User: The target is a DUF1795 domain-containing protein from Actinomycetota: MPHRSFRWLACRLVPVPNPRKRAAVGLALLLAAGCGGGGGKAKERVVRGEGFTFAAPLGWMVDRRGGVIQVQNGTDLVSVTRYPLLRRFRPELWAKVVPELDRAASAVAKQQAGTVVDPQTVTVGGQRARRYDVRYDRAGRKLTERITFVLREKVEYLLLCRYDRGGPADVCELLLRSFRLAAA
The starting antibody Fv is: VH: QVQLVQSGAEVKKPGASVKVSCKGSGYTFTLYKIHWVRQAPGQRLEWIGEIILFLEAAKYNQKFKGRVTLTVDISASTAYMELSSLRSEDTAVYYCARSNFTPLGGNVLDIWGQGTLVTVSS VL: DVVMTQSPLSLPVTPGEPASISCRSSQSLIFLDGKNFLNWYLQKPGQSPQLLIYGGSNRASGVPDRFSGSGSGTDFTLKISRVEAEDVGVYYCMQTVEYPHTFGQGTKVEIK

The predicted pose of the binder on its target:
């Protein structure tokens, strides 16, 4: 079931969602993929948040609450959370921050009765980031939850995505390669 | 044992500031959020704000933004709430409480401090 | 702000009898991963609040099985199947789906 048939009345426009949810409204929810799903390849939509954007598969459910944007299809999940920092993050702090992030990822894994694998420093949205895969089991499914901490200036972004372990990590790869920060 | 221990009661004059401490023990303190919640006499619980300790990242109830500051001393395993420009309606018991730091953890306040009475009187 | 409304505000009970407390929110509390962001706390006389139920229906560690939570979305219920003397105090529901996080007014449970 590639889409739950968010086949809106083709190419119809809907009212802008309540701005109190504070995330930039992605155009794709208002202009359902049904207007022109061609070529058999899943299309993408831009999801806008406060000072950032990322891409997600068209037709996935977008929900915005409490400073969190979630995009979900079944057990596959993408979320981005923005946290204002009390003090400016500076690149020279990286060596002190990494051990704390490593411990935080271990705490997430413990909550899931899972394990942290593949910790690494990567570049996301033009920023140095720390990425982890947490492998765990839930409801008979083997899952990987990829957690990425992106720190810039006075903001931390928590990027999270989940997919079936052993399957393609396409949604996580899309999130990380498409994540963009607005100019500081 | 897992616990949060707060500083003792305080009596303040209007216009002053108060700083309440919350020391965690029996667990890895920095890996959690600390929330601050107050209860004025005869009133419901009121959420003040939260801080993710290892990030020093805070969010505040807009009602208190500009008067409240949440901080942490990681080496002392102690979180602080400072409330400035005190007025009589700030008289309340102030609690700290912990939760998991992730949004998926649901902000469940599983351990609470004993509370700190702050009395603001002239 | 999400408004949380409890009823009744005062609940005198006879020991051994059931008790039921309602909590209604001004908006749905379902969010991340289909979970309800609704928790229940008990504040016994002279004490700090303590967690009873999280996620609408999950009993916290150490909480007796006479306590149960149910409901979803906007309407939630806490039940005590057989009230005991130690259950007196004020019960609060709390939503954490939006900032600021907000509590209900409280329901004072007391032995009549």
């Amino acid at each position: 079931m590639p889409h739950r048939s968010f086949r809106w009345l083709a190419c119809r426009l809907v009212p802008v969602p309540n701005p109190r949810k504070r995330a930039a409204v992605g155009l794709a929810l208002l202009l359902a993929a049904g207007c022109g799903g061609g070529g058999g390849k899943a299309k993408e939509r831009v999801v806008r948040g406060e000072g950032f954007t990322f891409a997600a598969p068209l037709g996935w459910m977008v929900d915005r609450r409490g400073g969190v944007i979630q995009v979900q299809n079944g057990t596959d999940l993408v979320s981005v959370t923005r946290y204002p920092l009390l003090r400016r993050f500076r690149p020279e702090l990286w060596a002190k921050v990494v051990p704390e992030l490593d411990r935080a990822a271990s705490a997430v894994a413990k909550q899931q009765a899972g394990t942290v694998v593949d910790p690494q420093t990567v570049t996301v949205g033009g920023q140095r980031a720390r990425r982890y895969d947490v492998r765990y089991d839930r409801a008979g499914r083997k899952l990987t939850e990829r957690i990425t901490f992106v720190l810039r200036e006075k903001v931390e972004y928590l990027l999270l995505c989940r997919y079936d372990r052993g399957g393609p990590a396409d949604v996580c790869e899309l999130l990380l390669r498409s994540f963009r920060l607005a100019a500081a | 044992q897992v616990q949060l221990v707060q500083s003792g009661a305080e009596v303040k004059k209007p216009g002053a500031s108060v700083k309440v401490s919350c020391k965690g023990s029996g667990y890895t303190f920095t890996l959690y959020k600390i929330h601050w919640v107050r209860q004025a006499p005869g009133q419901r619980l009121e959420w003040i704000g939260e801080i993710i300790l290892f990030l020093e990242a805070a969010k505040y109830n807009q009602k208190f933004k500009g008067r409240v500051t949440l901080t942490v001393d990681i080496s002392a395993s102690t979180a602080y709430m400072e409330l400035s420009s005190l007025r009589s309606e700030d008289t309340a018991v102030y609690y700290c409480a912990r939760s998991n730091f992730t949004p998926l953890g649901g902000n469940v306040l599983d351990i609470w401090g004993q509370g700190t009475l702050v009395t603001v009187s002239s | 702000d999400v408004v949380m409304t409890q009823s009744p505000l005062s609940l005198p009970v006879t020991p051994g009898e059931p008790a039921s407390i309602s909590c209604r929110s001004s908006q749905s509390l379902i969010f991340l991963d289909g979970k309800n962001f609704l928790n229940w706390y008990l504040q016994k006389p002279g004490q700090s609040p303590q967690l009873l139920i999280y996620g609408g229906s999950n009993r916290a560690s150490g909480v007796p099985d006479r306590f149960s939570g149910s409901g979803s979305g906007t309407d939630f219920t806490l039940k005590i199947s057989r009230v005991e003397a130690e259950d007196v105090g004020v019960y609060y529901c709390m939503q954490t789906v939006e900032y600021p996080h907000t509590f209900g007014q409280g329901t004072k449970v007391e032995i009549k």
Where does it sit?

Expert: With each chain numbered sequentially, the heavy chain covers a hydrophobic patch around target Ala104, Val108 and Phe149 and pairs with the backbone of target Pro84 and Leu86. The light chain lies around target Arg65 and Gln70. All structures and binding effects here come from computation, not measurement.

User: If the binder carried heavy-chain E56G, would binding get stronger?

Expert: No, it is predicted to weaken greatly. Glycine keeps the backbone hydrogen bond to target Leu86, but loses glutamate's packing there and its salt bridge to target Arg87. Backbone pairing alone seems insufficient.

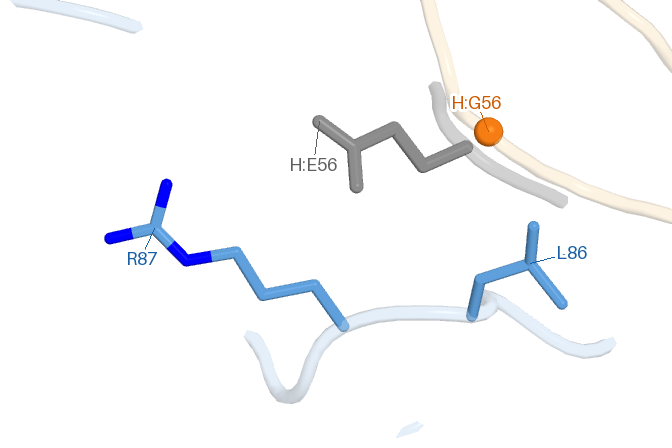
Heavy-chain E56G is shown with the old side chain gray, the new residue orange, and target Leu86 and Arg87 blue. Throughout, dashed lines are the polar contacts of just the one model drawn; the discussion ignores those that don't recur across predictions.

User: Up, down or flat: how does light-chain L32I affect binding?

Expert: Down, by prediction. Leucine rests against target Val68 and Gln70, whereas isoleucine keeps only Gln70. Branching nearer the backbone probably fits this surface less well.

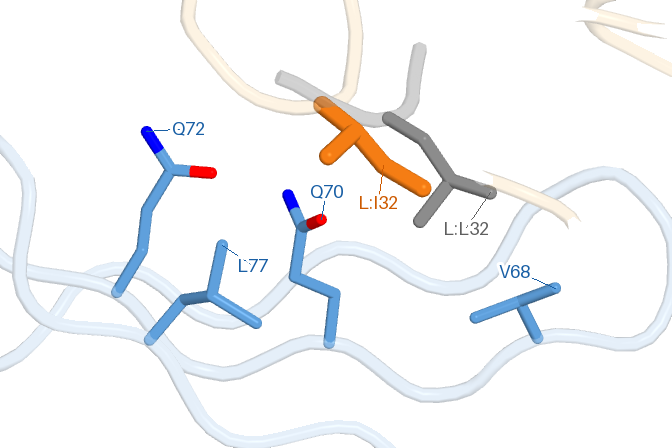
Light-chain L32I is shown with target Val68 and Gln70.

User: True or false: heavy-chain F101Y and the starting design bind about equally.

Expert: False; the variant is expected to bind worse. The ring still meets target Val108 and Phe149 but leaves Ala104. Heavy-chain Pro103 also loses target Thr81, and light-chain Leu32 loses target Val68. The added hydroxyl may be awkward to bury in this hydrophobic patch.

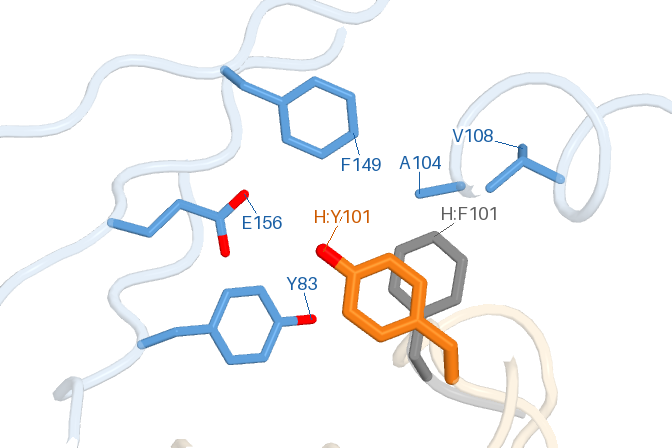
Heavy-chain F101Y is shown with target Ala104, Val108 and Phe149.

User: What does light-chain I30L+D33N do to affinity?

Expert: It sharply lowers predicted affinity. Originally, light-chain Ile30 makes a backbone hydrogen bond to target Arg65, while light-chain Asp33 makes one to target Gln70 and forms salt bridges with target Arg138 and Arg162. The variant cannot be placed reliably, and this round cannot separate the two replacements.

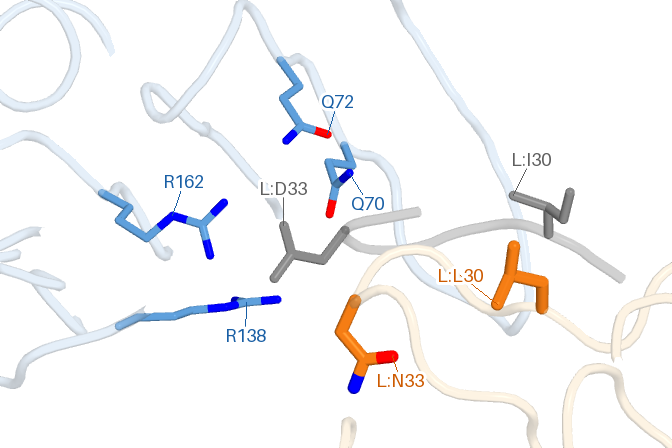
Light-chain I30L+D33N is shown with target Gln70, Arg138 and Arg162.

User: Weaker or stronger with light-chain D33N alone?

Expert: Far weaker in the prediction, again with no dependable binding position. Asparagine is similar in size to aspartate but neutral, so the two target arginines probably need a negative partner.

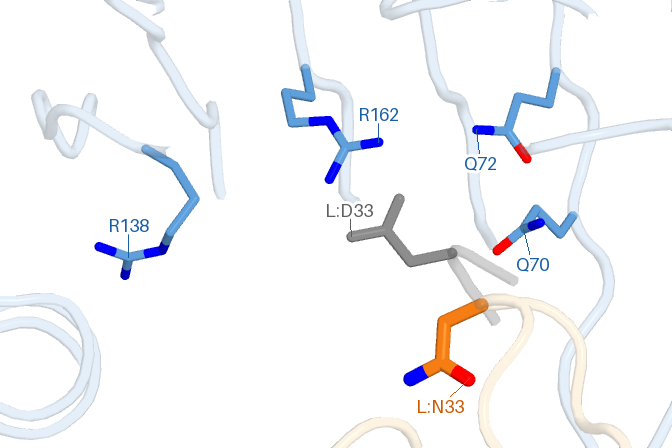
Light-chain D33N is shown with target Gln70, Arg138 and Arg162.

User: In what direction, if any, would heavy-chain A58L move binding?

Expert: Computed binding stays about level. Either residue bonds to the backbone of target Pro84 and touches target Leu86. Packing shifts elsewhere may cancel out: heavy-chain Thr71 gains target Leu86, for example, while heavy-chain Asn100 stops packing against target Gln111. The start remains the best design so far.

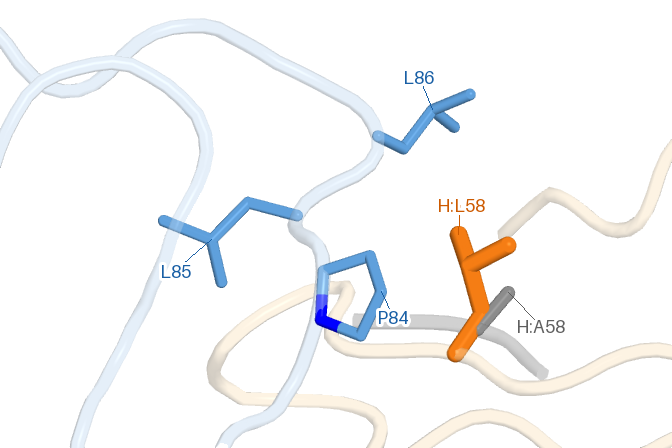
Heavy-chain A58L is shown with target Pro84, Leu85 and Leu86.

User: Would light-chain Q27W+S28D strengthen binding?

Expert: No, modelled binding weakens instead. Tryptophan reaches target Pro19 and Arg20, where glutamine had no lasting contact, and aspartate keeps serine's backbone hydrogen bond to target Arg65. These contacts don't explain the decline.

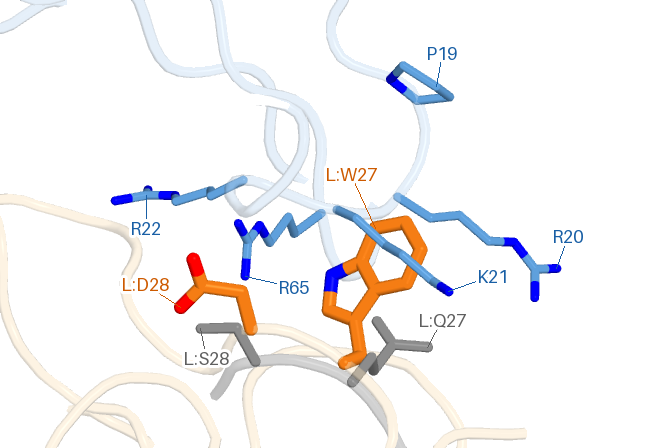
Light-chain Q27W+S28D is shown with target Pro19, Arg20 and Arg65.

User: Up, down or flat for heavy-chain L31W?

Expert: Predicted binding goes down. Leucine lies against Arg103 and Ala104 on a target helix; tryptophan keeps Arg103 but trades Ala104 for Ala107. Its broad ring may be too bulky to settle in the same place.

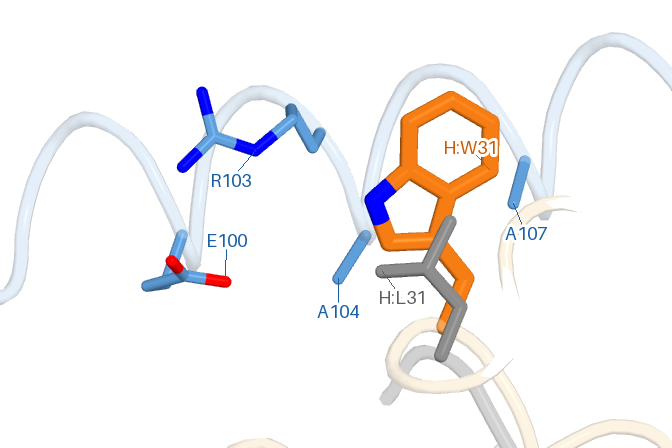
Heavy-chain L31W is shown with target Arg103, Ala104 and Ala107.

User: True or false: heavy-chain L31I+A58L binds about as well as the start.

Expert: False; it is predicted to bind better and becomes the best design so far. Isoleucine keeps target Arg103 and Ala104 and adds Ala107, while heavy-chain Leu58 retains alanine's contacts. Since A58L alone changes little, isoleucine's compact fit along the helix probably supplies the gain, possibly helped by its partner replacement.

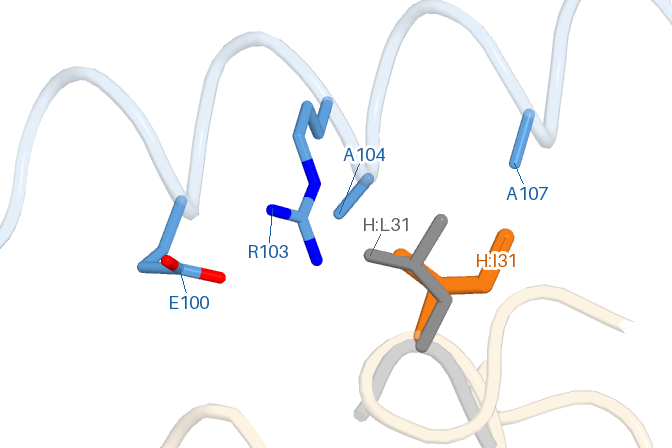
Heavy-chain L31I is shown with target Arg103, Ala104 and Ala107.

User: What does heavy-chain E56G do to this new design's affinity?

Expert: It lowers computed affinity steeply. The backbone bond to target Leu86 survives, but the salt bridge to target Arg87 disappears again. New packing between heavy-chain Leu55 and target Leu85 apparently cannot compensate.

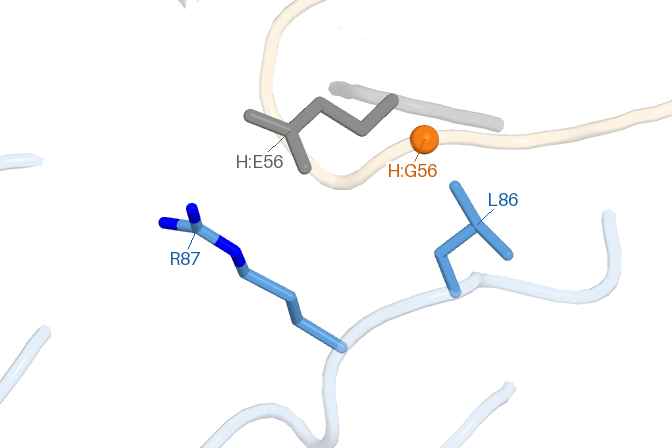
Heavy-chain E56G is shown with target Leu86 and Arg87.

User: Weaker or stronger with heavy-chain F101W?

Expert: Stronger, as modelled, so it is carried forward. Tryptophan keeps phenylalanine's contacts with target Ala104, Val108 and Phe149 and also reaches Leu158. Its larger ring likely fills the patch better, without tyrosine's protruding hydroxyl.

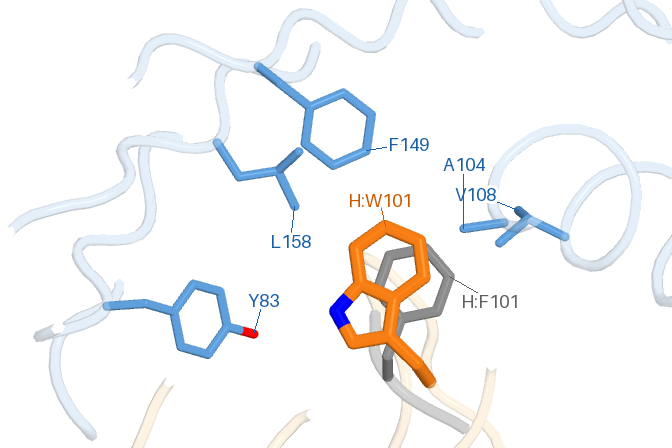
Heavy-chain F101W is shown with target Ala104, Val108, Phe149 and Leu158.

User: Which way, if any, would light-chain I30Q+V97Q move binding?

Expert: Far downward from the best design so far, by prediction. Light-chain position 30 still makes its backbone hydrogen bond to target Arg65, and light-chain position 97 still leans against that arginine. Both become more polar and flexible, but the contacts neither explain the drop nor single out either replacement.

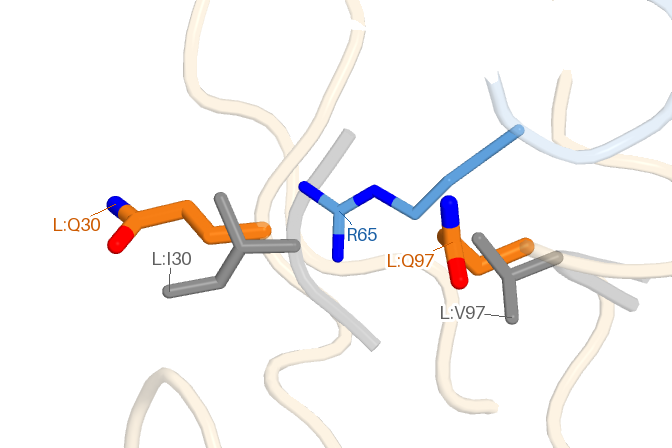
Light-chain I30Q+V97Q is shown with target Arg65.

User: If the binder carried heavy-chain W101V, would it bind more strongly?

Expert: No, it is expected to bind much more weakly. Valine only grazes target Tyr83 and Val108, giving up tryptophan's broad packing. Hydrophobicity without reach seems inadequate here.

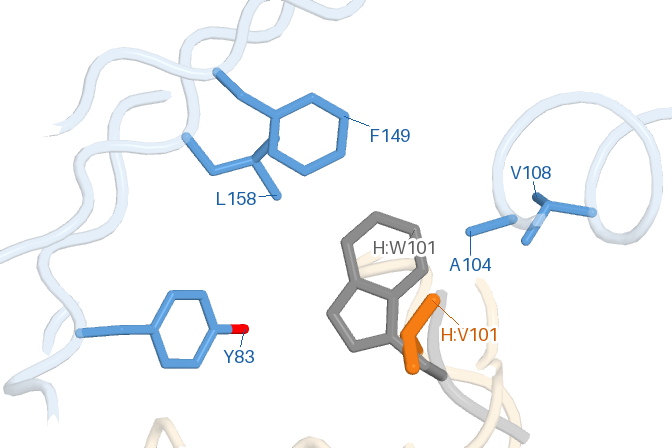
Heavy-chain W101V is shown with target Tyr83, Val108, Phe149 and Leu158.

User: Up, down or flat for heavy-chain E56G+T102G?

Expert: Far down, in the prediction. Heavy-chain position 56 loses its salt bridge to target Arg87, and heavy-chain position 102 loses its faint touch on target Gln111. E56G is very costly alone in earlier rounds, so T102G's own effect is unclear.

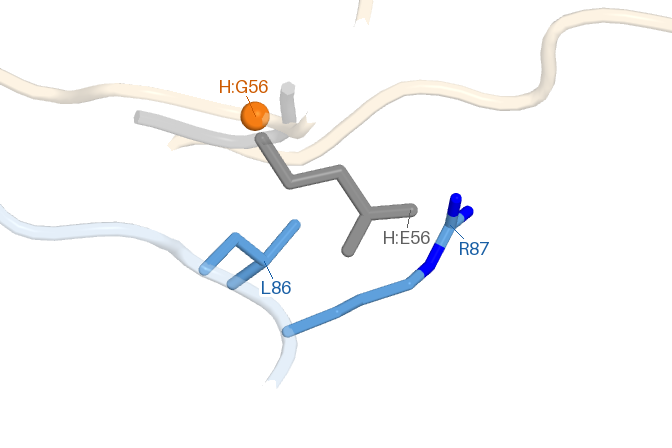
Heavy-chain E56G is shown with target Leu86 and Arg87.

User: True or false: heavy-chain T102Y and the best design so far bind about equally.

Expert: False; the variant has better predicted binding and is kept. Threonine merely brushes target Gln111, whereas tyrosine lies against target Val108, Glu145, Ile147 and Leu160 and hydrogen-bonds to Glu145. A ring with a polar tip seems to suit this hydrophobic surface edged by an acid.

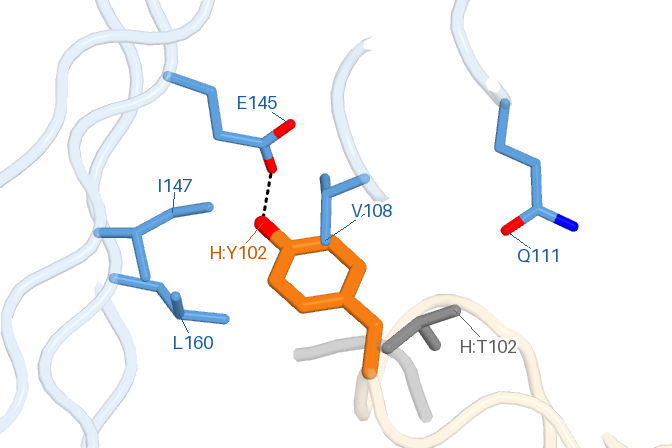
Heavy-chain T102Y is shown with target Val108, Glu145, Ile147 and Leu160.

User: Which design comes out best overall?

Expert: Heavy-chain L31I+A58L+F101W+T102Y with the original light chain, which has a confidently modelled interface and is predicted to bind far better than the start: VH: QVQLVQSGAEVKKPGASVKVSCKGSGYTFTIYKIHWVRQAPGQRLEWIGEIILFLEALKYNQKFKGRVTLTVDISASTAYMELSSLRSEDTAVYYCARSNWYPLGGNVLDIWGQGTLVTVSS VL: DVVMTQSPLSLPVTPGEPASISCRSSQSLIFLDGKNFLNWYLQKPGQSPQLLIYGGSNRASGVPDRFSGSGSGTDFTLKISRVEAEDVGVYYCMQTVEYPHTFGQGTKVEIK

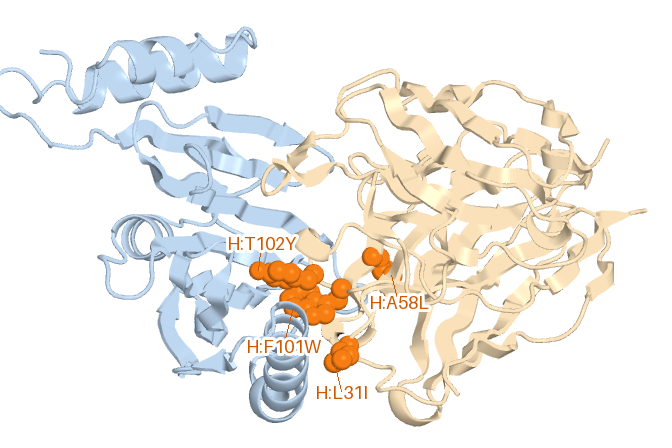
The whole complex shows the target pale blue, the binder pale orange, and the side chains that differ from the start as orange spheres.

User: What does this target want from a binder?

Expert: The predictions favor two acidic anchors: heavy-chain Glu56 facing target Arg87, and light-chain Asp33 facing target Arg138 and Arg162. They also favor large aromatics, with heavy-chain Trp101 filling the hydrophobic patch and heavy-chain Tyr102 reaching target Glu145. Aliphatic shape matters too, with isoleucine preferred at heavy-chain 31 and leucine at light-chain 32, while heavy-chain 58 accepts alanine or leucine.

They disfavor removing either anchor's charge, placing valine or tyrosine at heavy-chain 101, or putting tryptophan at heavy-chain 31. The light-chain pairs Q27W+S28D and I30Q+V97Q also fare poorly, so keeping or adding contacts does not guarantee better predicted binding.